The nanobody covers a largely helical surface of a PIN family toxin from a Pseudomonadota toxin-antitoxin system, where exposed leucines and phenylalanines lie beside a strip of acidic and polar side chains. All structures and effects described here are predictions from a structural model, plausible but untested by experiment.

Target sequence: MKVFLDTNVLVSALTTRGLCTELFEAVLQAHDLLISESVIVELERILPEKMGQPKTITKNFVALLRTEAQLVSGTAPFPSLPDADDEPIVASAIAGQAQVFVTGDKALLELQRVEHLAMISPRQFWEMCITNRYL

Starting nanobody sequence: EVQVVESGGGLVQPGGSLRLSCAASGFALQDMLVIMGWYRQAPGNQHERVAIIFSHGSTFYPDSVKGRFTISRDNAKNTGYLQMNSLKSEDTAVYYCAARSYLISAEPYWGQGTQVTVSS

The two are predicted to dock like this:
């Protein structure tokens, strides 16, 4: 399945050692990871500056993403969303033909769907993985 | 220098039990984004994954071994395990452990395999 992971899901995958970590591992094992260049730029800023990750770990994580993920980019017109900052990222997921957009953002989750793109939580995606043979 | 090494294979009767070990060196099983799995290959067949353990301990098994096999790890010993119970002749194969350290390697680390033979 084509899975777009939101920036905060990827931050949590590296920093919290919980559900998002195992979800990310499951995507790498059994799915097609989609991200945008803006997600990578944001990770390069957030991980060392706000989460205190060493630059070496950040570099290796970005290299992993550039190797394993398909980088996608959307163009205007963007979907209208509760937070305008989410519009280019969601447009990129749509342009890449992502089937699911994994996010903890409650406002996006309440939409349930943007065009053909399903907005799902990390928990919902993980439960989908454990209930079928996507491993 | 980075490697995994299996041990604990052997001959066992149907219904018996066996515990395989997978000793890791050159990396820590507790490191970020490290997963471990057990695979088996019978002659003429492709590899079958029989267990996987994710970095936080979630486990998955195919229906062929679910309820009979248990994957685990001991981070202090840097060793993974496969407990195999209620063994059947169909479980006869070479068993391989594999570990993937996503932050340091592009490829999984494979052991050389240990033979498990289930025969009366």
């Amino acid at each position: 399945m084509k899975v777009f992971l939101d920036t905060n899901v990827l931050v949590s995958a590296l920093t919290t050692r919980g559900l998002c970590t195992e979800l990310f591992e499951a995507v790498l094992q059994a799915h097609d990871l989609l991200i945008s260049e803006s997600v990578i730029v944001e990770l390069e800023r957030i991980l060392p500056e706000k989460m205190g990750q060493p630059k070496t770990i950040t570099k290796n994580f970005v290299a992993l993403l550039r190797t394993e993920a398909q980088l996608v980019s959307g163009t205007a017109p963007f979907p209208s969303l509760p937070d305008a900052d989410d519009e280019p990222i969601v447009a990129s997921a749509i342009a890449g033909q992502a089937q699911v957009f994994v996010t903890g953002d409650k406002a996006l989750l309440e939409l349930q769907r943007v065009e053909h793109l399903a907005m799902i939580s990390p928990r919902q995606f993980w439960e989908m993985c454990i209930t079928n043979r996507y491993l | 220098e980075v490697q995994v090494v299996e041990s604990g294979g052997g001959l066992v009767q149907p219904g018996g039990s066996l515990r395989l070990s997978c000793a890791a060196s050159g990396f820590a099983l507790q490191d970020m984004l490290v997963i471990m799995g057990w695979y088996r290959q019978a002659p003429g067949n492709q590899h079958e994954r029989v267990a996987i353990i994710f970095s936080h301990g979630s486990t998955f098994y195919p229906d062929s071994v679910k309820g009979r096999f248990t994957i685990s790890r001991d981070n202090a010993k840097n060793t993974g395990y496969l407990q195999m119970n209620s063994l059947k002749s169909e479980d006869t194969a070479v068993y391989y452990c594999a570990a993937r350290s996503y932050l340091i390697s592009a490829e999984p680390y494979w052991g050389q395999g240990t033979q498990v033979t289930v025969s009366s």

Numbering runs sequentially along each chain and follows no antibody scheme. The binder's CDR2 lies along target Glu22 and Glu25, while CDR1 and CDR3 share the hydrophobic patch around target Phe61. The starting design is the initial running best.

Glutamate in place of Ile52, in CDR2, is predicted to destabilize the complex severely. The isoleucine rests against target Gln29, whereas the mutant cannot be placed on the target with confidence. A likely cause is that a carboxylate replaces nonpolar packing next to an already acidic helix.

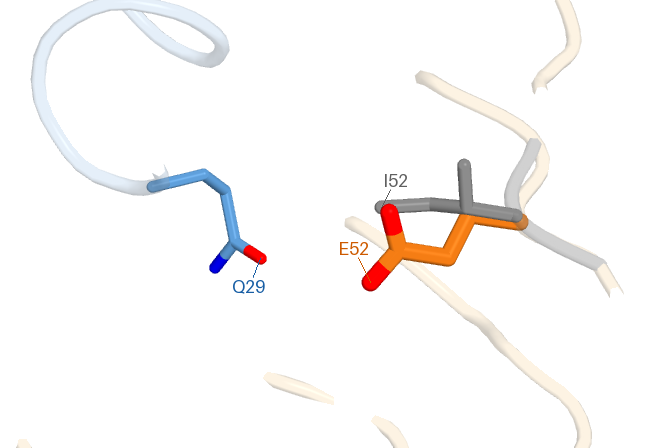
Glutamate (orange) in place of Ile52 (gray), laid onto the earlier pose, with target Gln29 in blue. Only one of the repeated predictions is pictured each time, with dashes for its possible hydrogen bonds; the text goes by what most predictions agree on, which may be fewer bonds.

With leucine in place of framework residue Phe60, the nanobody is expected to be an inferior binder. The ring touches target Trp126, Ile130 and Leu135, and leucine keeps only the last two. Binder Phe54 also loses target Leu135, and binder His56 trades its hydrogen bond to the Arg17 backbone for contact with Thr21. Leucine seems too small to span this patch.

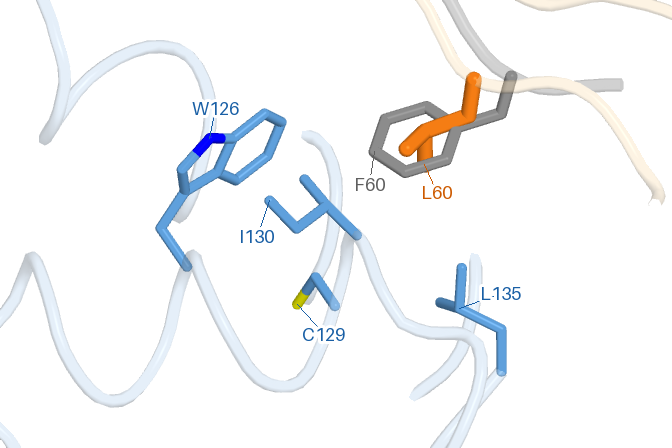
Leucine in place of Phe60, with target Trp126, Ile130 and Leu135.

With arginine in place of Ser55, in CDR2, the modelled interaction is strongly disfavoured. Serine hydrogen-bonds to target Glu25 through both its backbone and its hydroxyl, and the mutant has no reliable pose. Although arginine complements the glutamate's charge, it is probably too long for such a close fit.

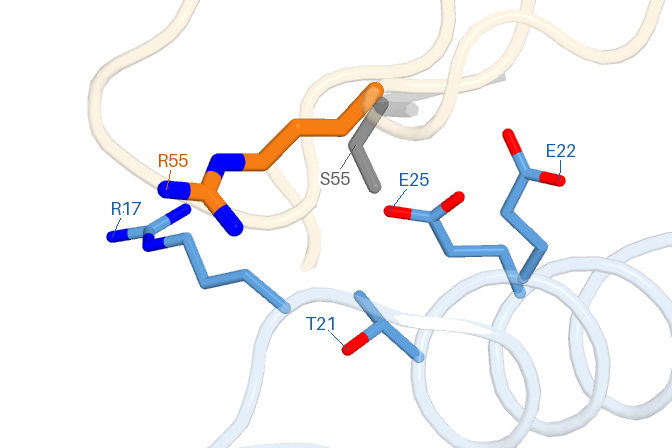
Arginine in place of Ser55, laid onto the earlier pose, with target Arg17, Glu22 and Glu25.

Leucine in place of Tyr102, in CDR3, greatly destabilizes the computed complex. Tyrosine does two jobs, lying against target Leu28 and Leu64 and hydrogen-bonding to Gln29. No dependable arrangement emerges with leucine, perhaps because it has neither the broad ring nor the polar tip.

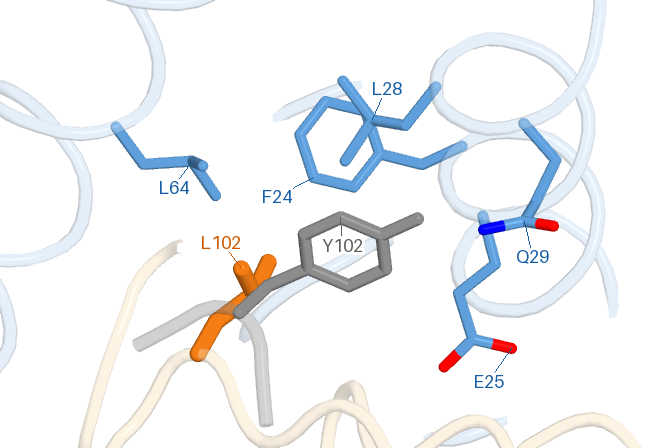
Leucine in place of Tyr102, laid onto the earlier pose, with target Leu28, Gln29 and Leu64.

Asparagine in place of His56, in CDR2, gives a predicted superior binder and becomes the running best. Histidine touches target Arg17, Gly18 and Glu22, bonding to the Arg17 backbone and, through its own backbone, to Glu22. Asparagine stays against Arg17 and Glu22 and bonds to the Gly18 backbone and to Glu22. Elsewhere, binder Leu103 gains target Asn60, binder Gly57 and Ser58 lose their backbone bonds to Glu22, and Ser58 leaves target Trp126. Given this mix of gains and losses, a smaller residue may simply suit the turn better.

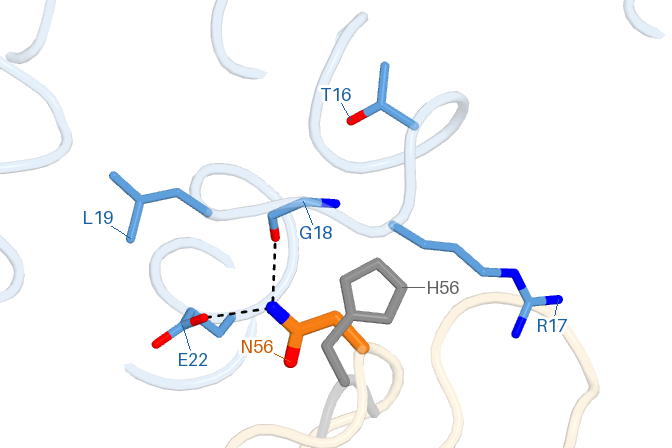
Asparagine in place of His56, with target Arg17, Gly18 and Glu22.

In the mutant with isoleucine in place of Tyr102, interaction is predicted to be heavily disfavoured. The binder's position becomes uncertain. Isoleucine is hydrophobic, but its short, branched shape presumably cannot bridge target Leu28 and Leu64, and its side chain offers Gln29 no hydrogen bond.

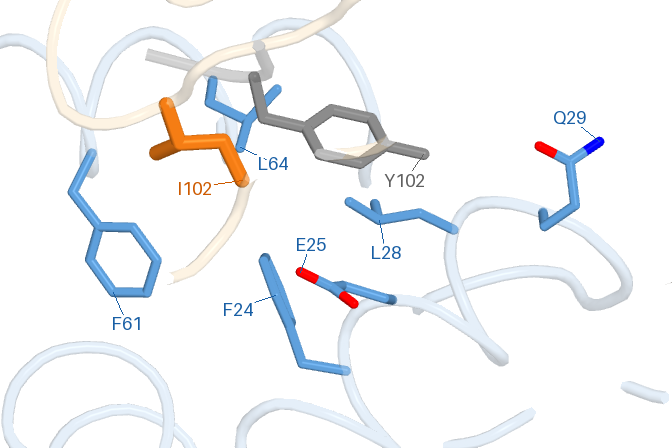
Isoleucine in place of Tyr102, with target Leu28, Gln29 and Leu64.

Serine in place of Gln30, in CDR1, stabilizes the modelled complex and is carried forward. Both residues bond to target Arg17 through their backbone. Binder Ser55 gains a backbone bond to the same arginine, while binder Arg49 loses its bond to target Gln29 and binder Phe54 its contact with Leu135. Serine may help the loops settle around Arg17, though the contacts do not clearly explain the gain.

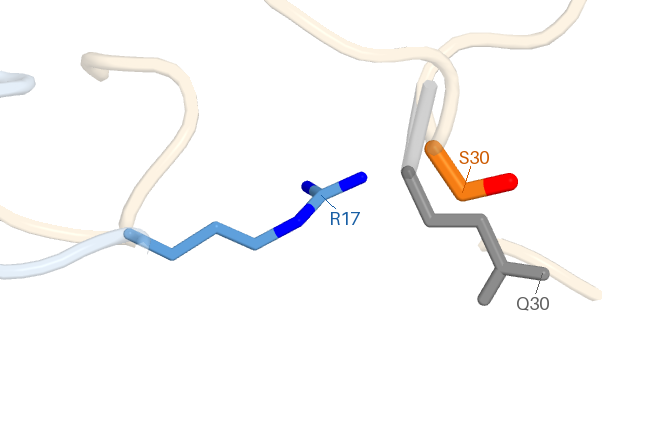
Serine in place of Gln30, with target Arg17.

With arginine in place of Ile35, in CDR1, the nanobody is expected to be a far inferior binder. Isoleucine sits against target Glu25 and Gln29, and the mutant finds no convincing pose. Polar residues have nonpolar stems, and a compact hydrocarbon may fit against them better than a long, charged chain.

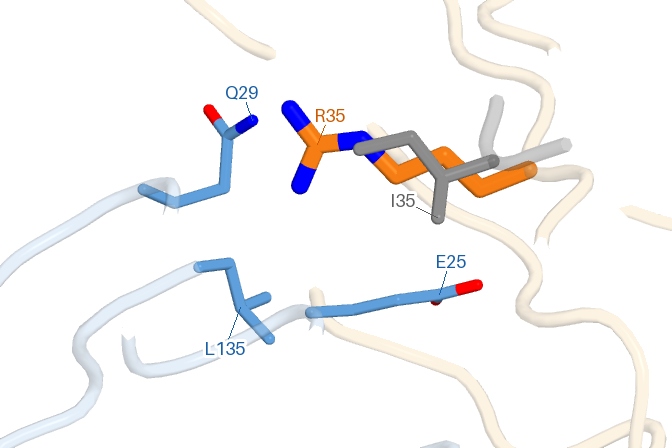
Arginine in place of Ile35, with target Glu25, Gln29 and Leu135.

With lysine in place of Ile35, the computed interaction is sharply disfavoured. The packing against target Glu25 and Gln29 gives way to an unresolved interface. Any attraction to Glu25 apparently fails to repay the cost of confining a flexible, charged group here.

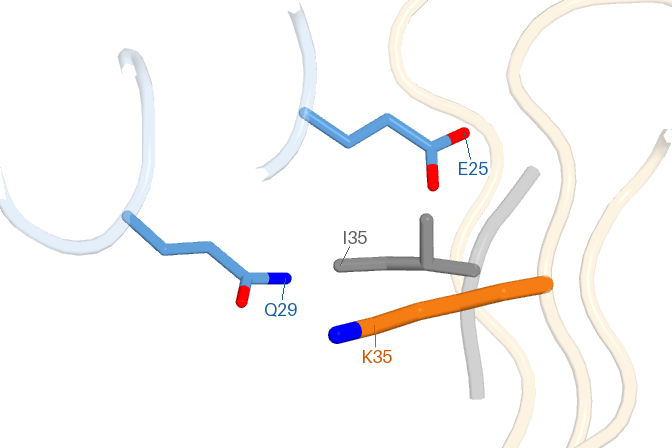
Lysine in place of Ile35, with target Glu25 and Gln29.

Tyrosine in place of Phe54, in CDR2, is predicted to destabilize the complex greatly. Phenylalanine nestles among target Glu22, Glu25, Ala26 and Trp126. One added hydroxyl leaves the binder without a trustworthy placement, which suggests a pocket with little room for a polar extension.

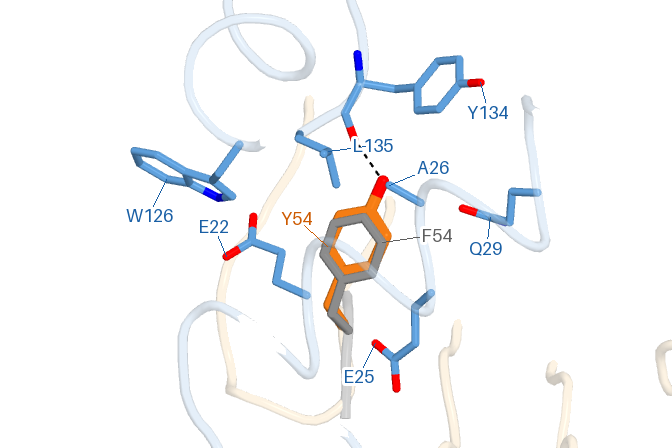
Tyrosine in place of Phe54, with target Glu22, Glu25, Ala26 and Trp126.

Histidine in place of Ile35 makes a much poorer binder in the model. The mutant has no well-defined pose, so its contacts cannot be read. A flat, polar ring is probably a poor match for the space that isoleucine fills against target Glu25 and Gln29.

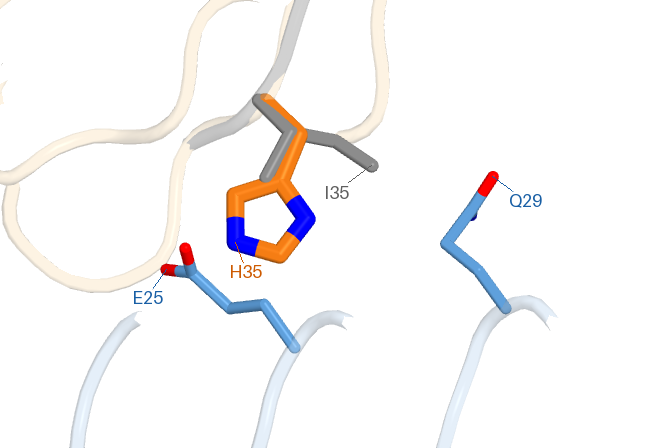
Histidine in place of Ile35, laid onto the earlier pose, with target Glu25 and Gln29.

With isoleucine in place of Phe54, interaction is expected to be strongly disfavoured. The ring reaches from the target's Glu22 to Ala26 stretch across to Trp126, whereas the mutant cannot be reliably positioned. Hydrophobicity alone seems insufficient in this pocket, where the ring's size and flatness probably matter too.

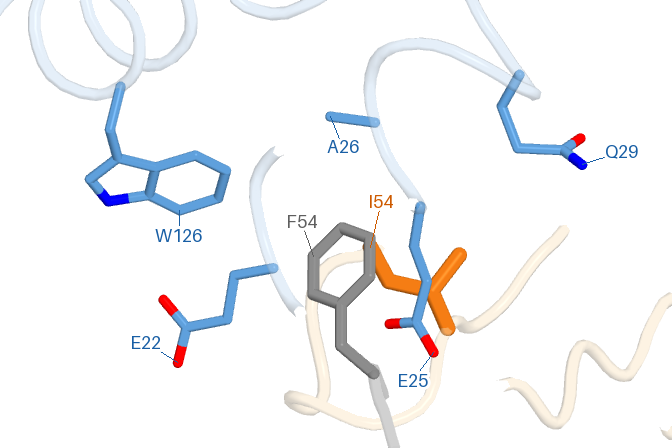
Isoleucine in place of Phe54, with target Glu22, Ala26 and Trp126.

Arginine in place of Tyr102 severely destabilizes the predicted complex, leaving its geometry in doubt. Arginine has length and can donate hydrogen bonds, but its charged end is presumably a poor substitute for an aromatic ring against target Leu28 and Leu64, even with Glu68 nearby.

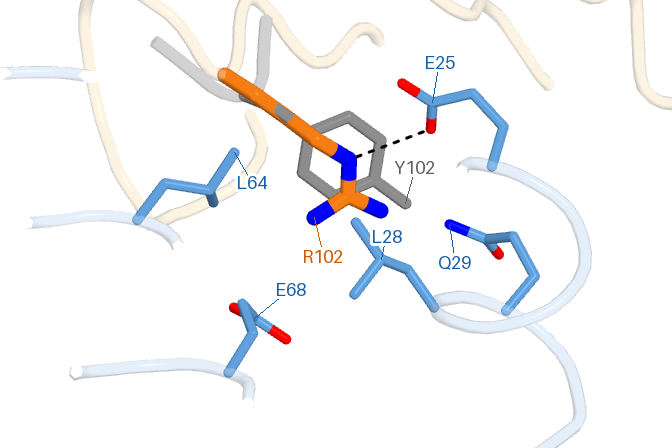
Arginine in place of Tyr102, with target Leu28, Gln29, Leu64 and Glu68.

With arginine in place of Met32, in CDR1, the nanobody is predicted to be a superior binder, and the edit is kept. In the running best, methionine touches target Leu14 and Ile57. Arginine still lies against Leu14 and adds hydrogen bonds to its backbone and to target Gln53. Binder Arg49 regains its bond to Gln29, and the backbone of binder Leu103 bonds to Asn60. The long stem appears to preserve packing while the tip reaches polar partners.

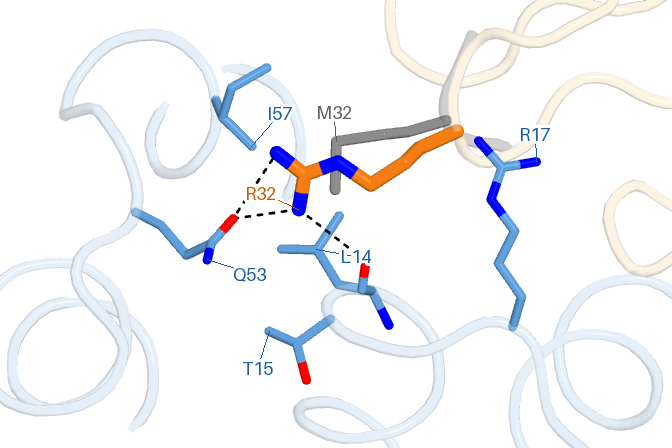
Arginine in place of Met32, with target Leu14, Gln53 and Ile57.

With glycine in place of Asn56, the modelled interaction is essentially unaffected, and asparagine stays. Its side-chain contacts with target Arg17, Gly18 and Glu22 disappear, as does the bond from binder Ser55 to Arg17. In exchange, the backbones of binder residues 56 to 58 all bond to Glu22, and binder Phe60 meets target Trp126. Backbone bonding can apparently stand in for the side chain.

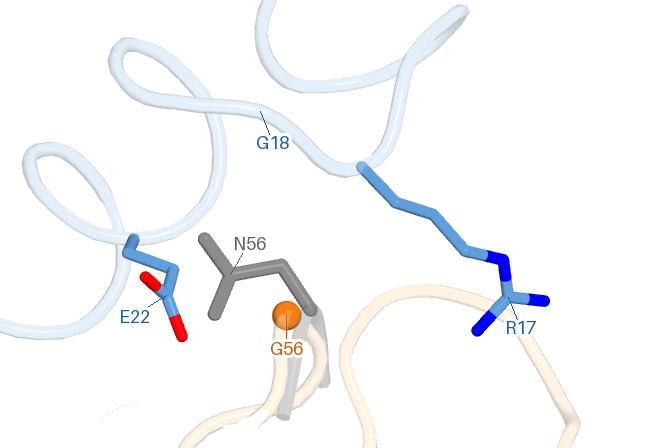
Glycine in place of Asn56, with target Arg17, Gly18 and Glu22.

Valine in place of Arg32 greatly destabilizes the computed complex. The hydrogen bonds to the target's Leu14 backbone and Gln53 are gone, and valine only grazes Leu14 and Arg17. It is probably too short to cross a gap that both methionine and arginine span.

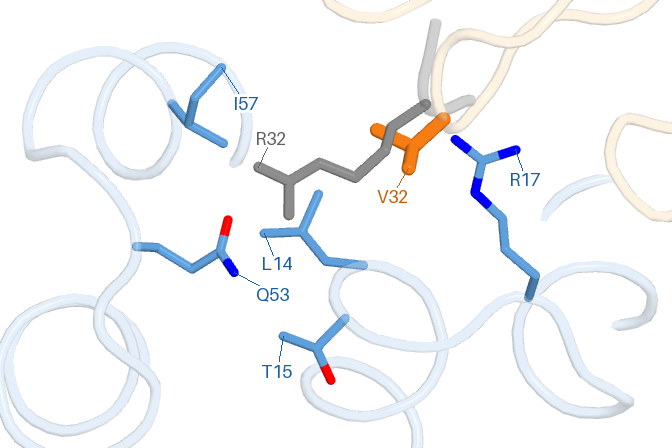
Valine in place of Arg32, with target Leu14, Arg17 and Gln53.

Isoleucine in place of Leu33, in CDR1, is expected to give an inferior binder. Both isomers touch target Phe24 and Phe61, but isoleucine exchanges Glu25 for Leu64. Binder Asn56 gains target Thr21, while the bonds from binder Arg49 to Gln29 and from binder Leu103 to Asn60 are lost. Branching closer to the backbone may shift how the nanobody sits.

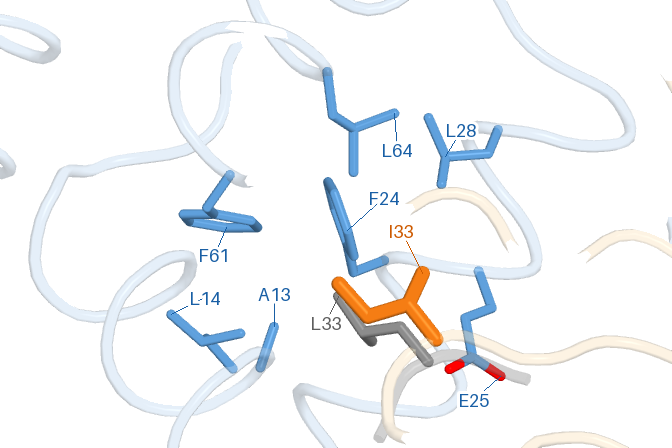
Isoleucine in place of Leu33, with target Phe24, Glu25, Phe61 and Leu64.

With glutamate in place of Asp31, in CDR1, the predicted interaction is about the same, and the running best stands. Either acid only brushes target Arg17, so the extra methylene seems to have little to act on.

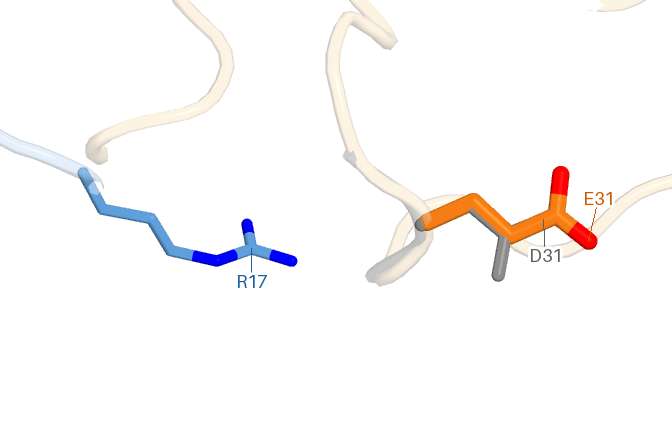
Glutamate in place of Asp31, with target Arg17.

The best design overall carries serine in place of Gln30, arginine in place of Met32 and asparagine in place of His56, and is predicted to bind far better than the start.

Final nanobody sequence: EVQVVESGGGLVQPGGSLRLSCAASGFALSDRLVIMGWYRQAPGNQHERVAIIFSNGSTFYPDSVKGRFTISRDNAKNTGYLQMNSLKSEDTAVYYCAARSYLISAEPYWGQGTQVTVSS

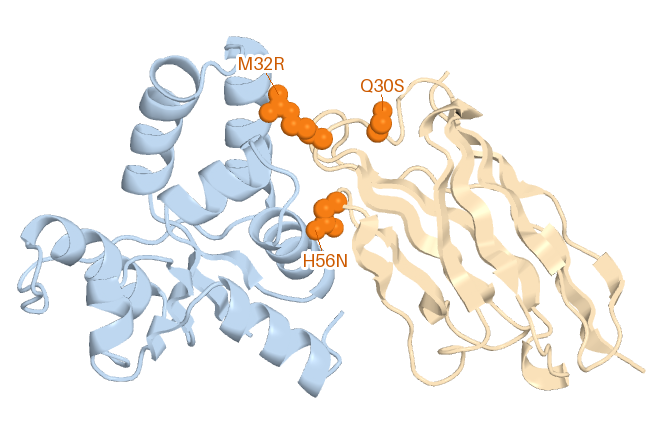
The final complex, with the target pale blue, the binder pale orange, and binder Ser30, Arg32 and Asn56 side chains as orange spheres.

The predictions favour a binder with a closely fitted hydrophobic core: Leu33 against target Phe24 and Phe61, Ile35 and Ile52 against Gln29, Phe54 between Ala26 and Trp126, and Tyr102 across Leu28 and Leu64 with a bond to Gln29. Phenylalanine is also preferred to leucine at binder position 60. Around this core, they favour a long, hydrogen-bonding arginine at 32, serine at 30, serine at 55 to engage target Glu25, and a small asparagine or glycine at 56 beside target Glu22. They argue against charge at binder positions 35, 52 and 102, a bulky residue at 55 and a short one at 32. Even conservative swaps, such as tyrosine at 54 or isoleucine at 33, are best avoided, because in these models the core depends on exact shape as well as chemical class.